Interviewer: The starting design is an antibody Fv against 50S ribosomal protein L29 from a Micrarchaeota archaeon.

The target sequence: MAVIKKNELKEMSAKAAQAKIADLEKAILELHGEGKREKVKPLRRTIAKLKTHIGQVMASTGEKPKV

The starting Fv: VH: QVQLQQPGAELVKPGASVKLSCKASGYTFTDYIMHWVKQRPGRGLEWIGRINAGSGDTKYNEKFKSKATLTVDKPSSTAYMQLSSLTSEDSAVYYCARGQYYGESAFQYWGQGTTLTVSS VL: QAVVTQESALTTSPGETVTLTCRSSTGAITENHTLNWVQEKPDHLFTGLIGGISNRAPGVPARFSGSLIGDKAALTITGAQTEDEAIYFCALLHNYRWVFGGGTKLTVL

How does it sit?

Designer: Every structure and outcome here is a prediction, with no measured affinity behind it. Numbering runs sequentially along each chain; H: and L: mark the antibody's heavy and light chains, and unprefixed residues are the target's. The light chain covers the helical stretches around Glu11 and from His53 to Ser60. The heavy chain holds Ala59 through Lys64, where helix gives way to loop.

Interviewer: L:Y96R replaces a CDR-L3 tyrosine that hydrogen-bonds to His53 and Ser60 and rests against His53, Gln56 and Val57. Is that enhancing, neutral or detrimental?

Designer: Strongly detrimental, by prediction. No reliable binding arrangement emerges. A flexible, charged arginine probably cannot replace a flat ring against this helix.

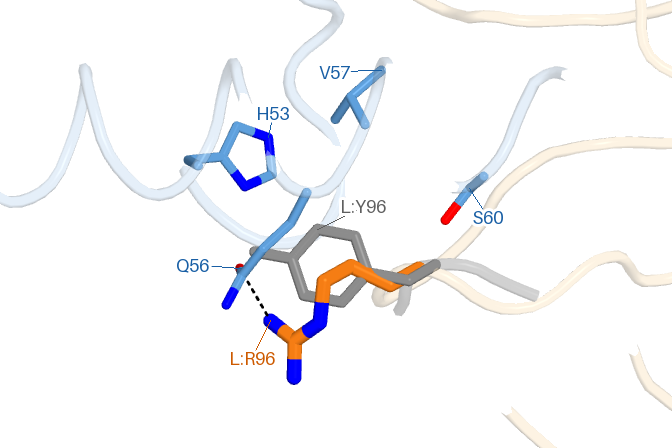
L:Y96R beside His53, Gln56, Val57 and Ser60, with the old side chain gray, the new one orange and target residues blue. Each close-up shows one of several predicted models, with close polar atoms joined by dashes; only those that persist from model to model count as bonds in the text.

Interviewer: L:Leu92, in the same loop, only grazes Glu11. Rate L:L92K as positive, negative or null.

Designer: Positive, in the prediction, so this mutant becomes the baseline. Lysine forms a salt bridge with Glu11, likely helping by giving that carboxylate a charged partner alongside its hydrogen bonds.

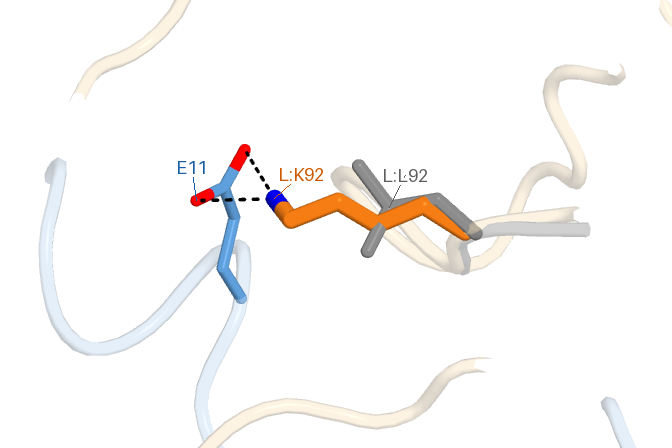
L:L92K with target Glu11.

Interviewer: H:Ser105, in CDR-H3, makes a backbone-to-backbone hydrogen bond with Gly62. What happens with H:S105A?

Designer: Predicted binding is roughly unchanged, and serine stays. Alanine just brushes Thr61, without the Gly62 bond, so that bond and the hydroxyl both seem dispensable.

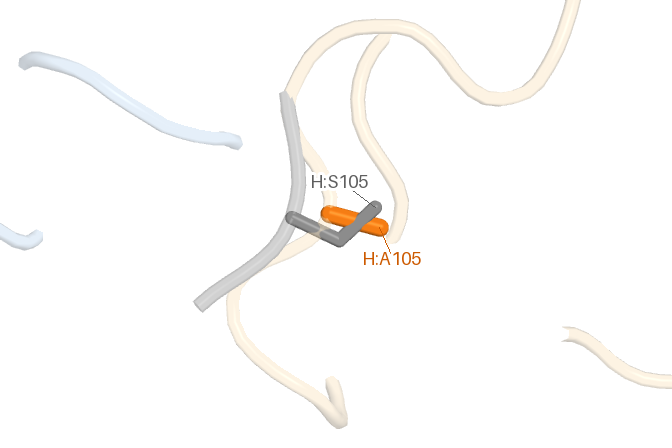
H:S105A, with no target residue near enough to draw.

Interviewer: Does H:S105T, replacing that same Gly62-bonded serine, outperform the baseline?

Designer: No, it is computed to be on par, and isn't kept. Threonine makes no lasting target contact. H:Asp31 trades its Lys64 salt bridge for a backbone hydrogen bond, and H:Tyr101 and H:Tyr102 pick up Lys64, while H:Ile33 loses Ala59 and H:His35 loses Thr61. The gains and losses may cancel.

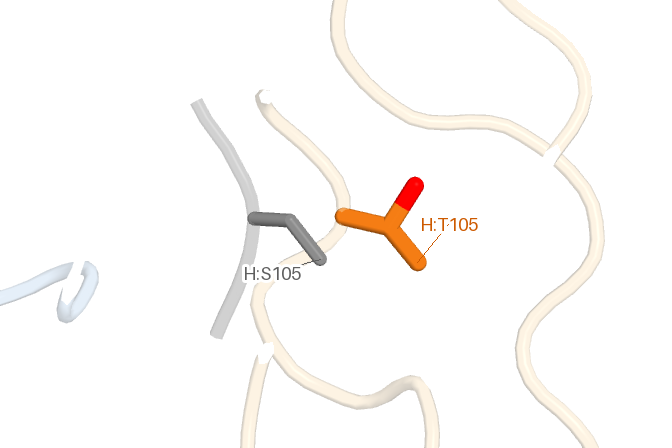
H:S105T, with no target residue within drawing range.

Interviewer: L:Thr26, in CDR-L1, touches and hydrogen-bonds to Glu11. How would you classify L:T26Y?

Designer: Detrimental to predicted affinity, so threonine remains. Tyrosine hardly meets Glu11, and L:His33 loses its hydrogen bond to that glutamate too. The bulky ring probably disturbs the polar cluster.

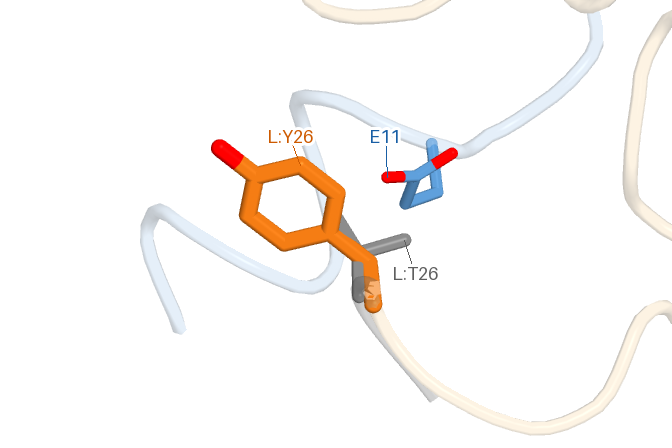
L:T26Y with target Glu11.

Interviewer: Back to L:Tyr96, lying along His53, Gln56 and Val57. How does L:Y96H rate?

Designer: Very negative, as modelled. Histidine keeps the backbone hydrogen bond to Ser60 and bonds to Gln56, but loses His53 and Val57. The smaller ring apparently lacks the reach.

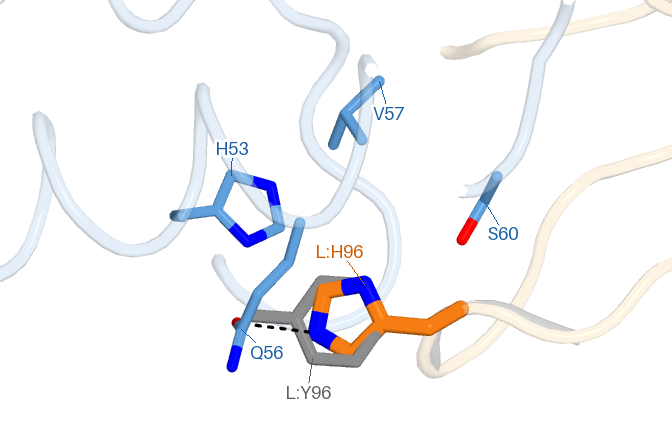
L:Y96H with target His53, Gln56, Val57 and Ser60.

Interviewer: L:Thr34, in CDR-L1, lightly touches Glu11, Ser13, Val57 and Thr61. What if we go with L:T34K?

Designer: Expected binding gets much weaker, and the complex has no dependable pose. Despite the nearby glutamate, a long, charged side chain probably fits poorly between these two target segments.

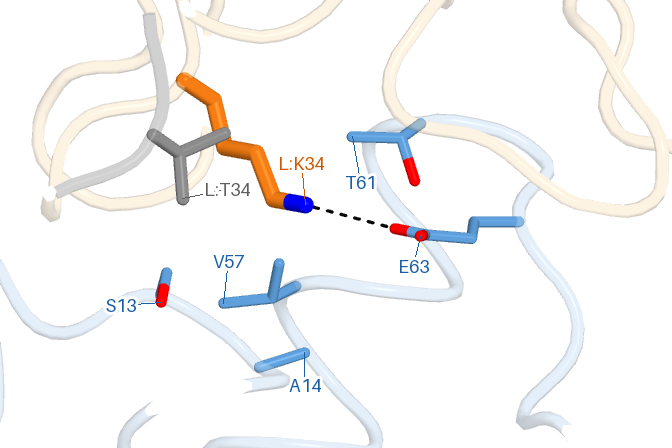
L:T34K among target Ser13, Ala14, Val57, Thr61 and Glu63.

Interviewer: Does L:T34I, at that same lightly touching position, beat the baseline?

Designer: No, the prediction puts them level, and threonine stays. Isoleucine settles against Ser13 and Thr61, while H:Asp31 loses its Lys64 salt bridge. The site seems to tolerate an uncharged, branched residue.

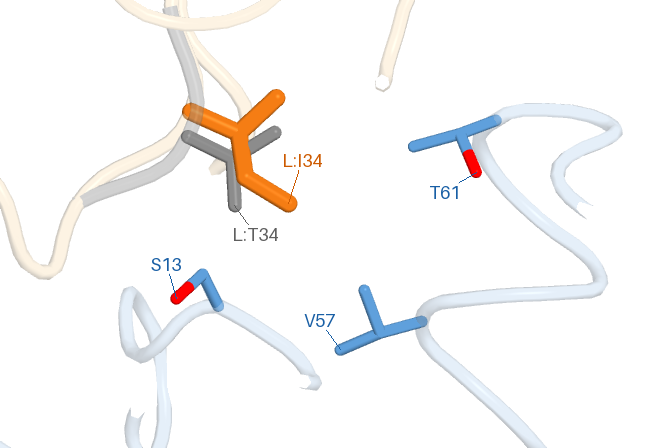
L:T34I with target Ser13, Val57 and Thr61.

Interviewer: H:Tyr101, in CDR-H3, has no consistent contact with the target. Is H:Y101W enhancing, neutral or detrimental?

Designer: Enhancing, by prediction, and it joins L:L92K in the baseline. Tryptophan lies against Glu63, Lys64 and Pro65, and H:Asn52 gains a hydrogen bond to Glu63. H:Ala106 eases off Thr61 and L:Tyr96 off Val57, but the broad indole's coverage of the loop likely outweighs that.

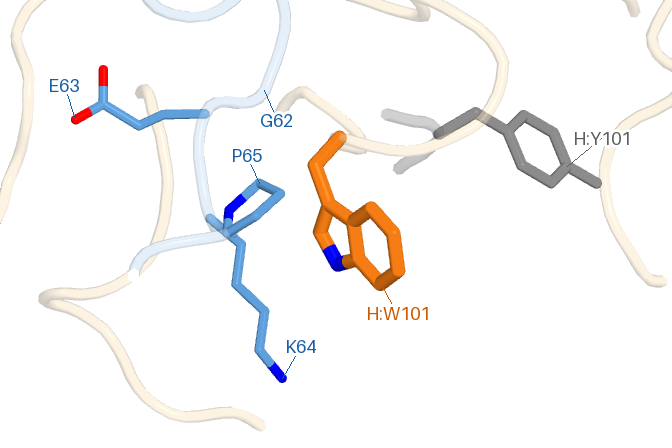
H:Y101W with target Gly62, Glu63, Lys64 and Pro65, the old binder overlaid on the new pose.

Interviewer: H:Ser105 now only skims Thr61 and Gly62. Your rating for H:S105Q?

Designer: Sharply negative for computed affinity. Glutamine merely grazes Thr61, and the H:Ala106 and L:Tyr96 contacts just lost return. The contacts don't explain the drop. Since alanine and threonine are tolerated in the earlier baseline, length may be the problem.

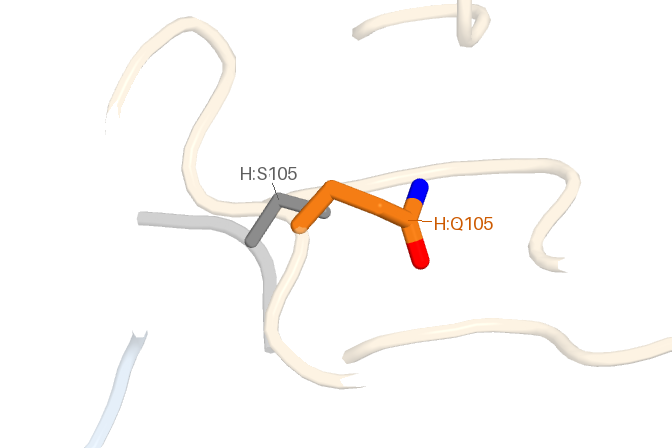
H:S105Q, with no target residue close enough to show.

Interviewer: L:Tyr96 still hydrogen-bonds to His53 and Ser60 and leans on His53 and Gln56. What happens with L:Y96F?

Designer: Modelled binding falls a long way. Phenylalanine keeps the ring contacts but neither hydrogen bond. H:Asn52 also loses Glu63, though H:Ala106 regains Thr61. Only a hydroxyl is removed, and histidine also misses His53, so that bond looks important.

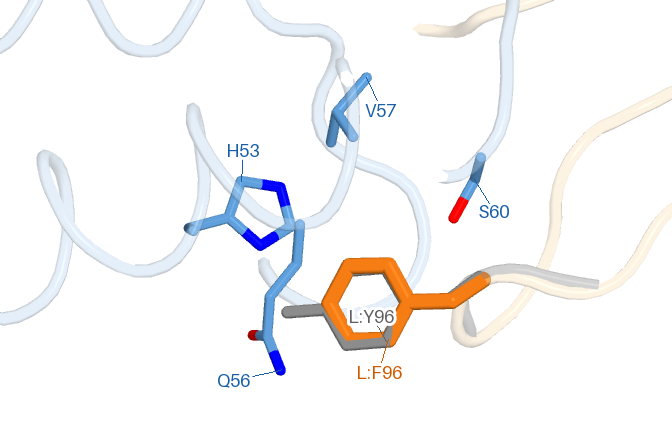
L:Y96F with target His53, Gln56, Val57 and Ser60.

Interviewer: H:Tyr102, in CDR-H3, holds no persistent target contact. Does the H:Y102D mutant outperform the baseline?

Designer: Yes, it is predicted to, and the substitution is carried forward. Aspartate makes no stable contact either, and L:Tyr96 loses its backbone bond to Ser60, so the contacts leave the gain unexplained. Negative charge might suit this lysine-rich target, but that is conjecture.

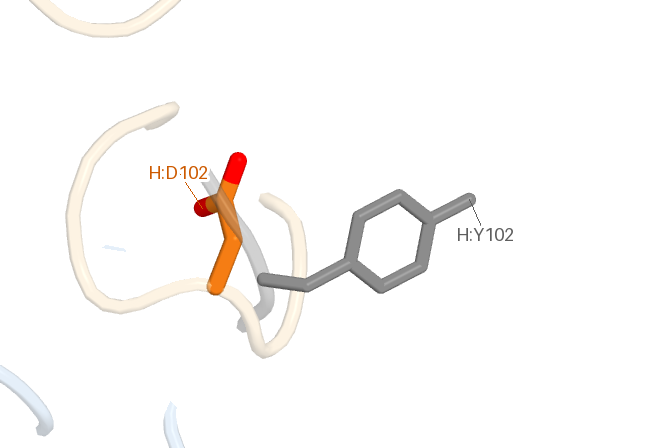
H:Y102D, with no target residue near enough to appear.

Interviewer: L:Leu93, in CDR-L3, nestles against Val57 and Ser60. Classify L:L93E.

Designer: Highly detrimental in the prediction, with no trustworthy pose. Glutamate probably puts a charge where a nonpolar contact is needed, and nearby Glu11 may repel it.

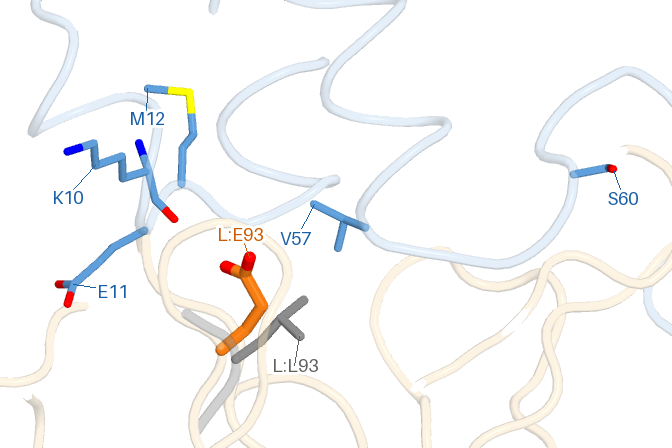
L:L93E among target Lys10, Glu11, Met12, Val57 and Ser60.

Interviewer: H:Ala106, in CDR-H3, sits in faint contact with Ser60 and Thr61. Is H:A106R positive, negative or null?

Designer: Predicted to be strongly negative. Arginine contacts Val57 and bonds to its backbone, but the pose shifts. H:Arg50 gains a bond to the Gln56 backbone and L:Tyr96 reaches Lys10, while H:Ile33 loses Thr61 and Gly62, backbone bond included. The added bulk probably pushes the target out of its seat.

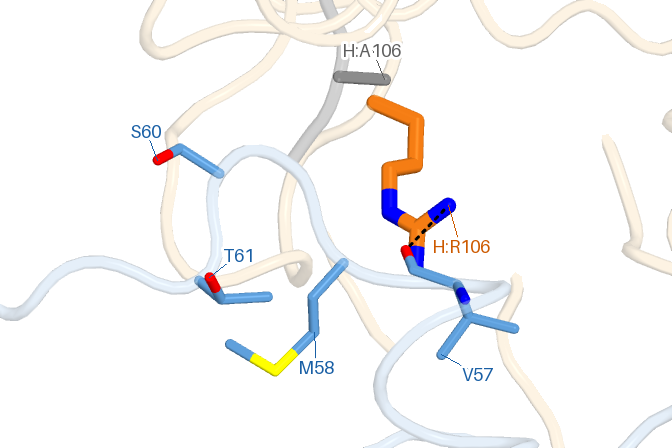
H:A106R with target Val57, Met58, Ser60 and Thr61.

Interviewer: H:Trp101 covers Glu63, Lys64 and Pro65. What does H:W101Y do, with H:Asp102 in place?

Designer: Expected binding weakens, so tryptophan stays. Tyrosine meets Glu63 and Lys64 but not Pro65, supporting the idea that the larger ring helps by spanning the loop.

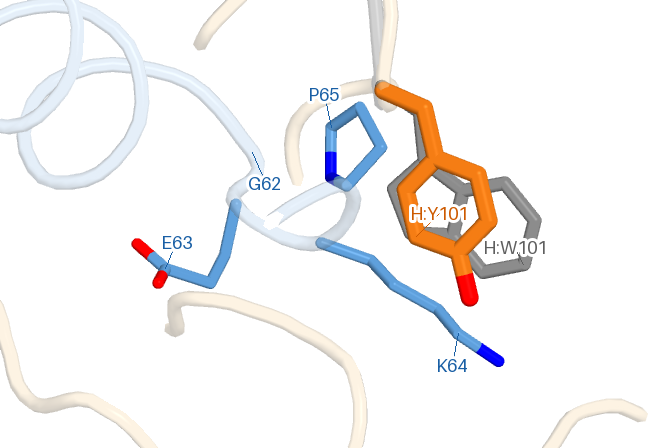
H:W101Y with target Gly62, Glu63, Lys64 and Pro65.

Interviewer: Which design comes out best overall?

Designer: The one carrying L:L92K, H:Y101W and H:Y102D. It is predicted to bind far better than the start, with a confidently modelled interface.

Its sequence: VH: QVQLQQPGAELVKPGASVKLSCKASGYTFTDYIMHWVKQRPGRGLEWIGRINAGSGDTKYNEKFKSKATLTVDKPSSTAYMQLSSLTSEDSAVYYCARGQWDGESAFQYWGQGTTLTVSS VL: QAVVTQESALTTSPGETVTLTCRSSTGAITENHTLNWVQEKPDHLFTGLIGGISNRAPGVPARFSGSLIGDKAALTITGAQTEDEAIYFCAKLHNYRWVFGGGTKLTVL

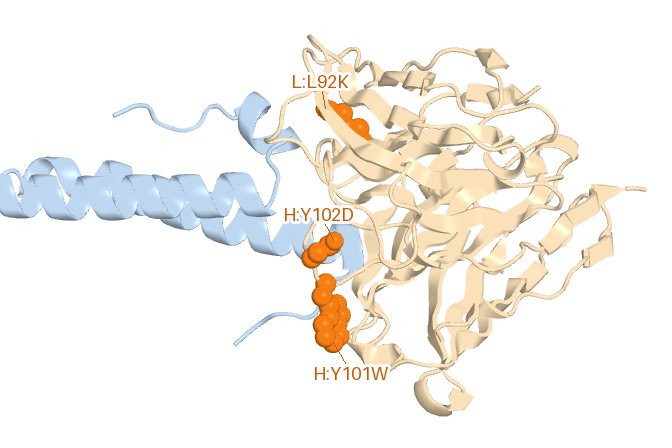
The whole final complex, target pale blue and binder pale orange, with side chains that differ from the start as orange spheres.

Interviewer: So what does this target want from a binder?

Designer: Around Glu11, the predictions favor hydrogen-bonding partners at L:Thr26, L:His33 and L:His94, plus a positive charge at L:Lys92. Along the His53 helix, they favor L:Tyr96, with both ring and hydroxyl, and nonpolar L:Leu93. Over Glu63 to Pro65, they favor the broad ring of H:Trp101, with aspartate next door for reasons that remain unclear.

H:Ile33, H:His35, H:Arg50 and L:Trp98 hold the backbone from Ala59 to Gly62, and H:Asp31 pairs with Lys64, though none of those positions is varied here.

The predictions argue against bulk at L:Thr26, long side chains at H:Ser105 and H:Ala106, lysine at L:Thr34 and glutamate at L:Leu93. Charge appears to suit this interface where it can reach a partner, and to cost heavily where it crowds a close fit.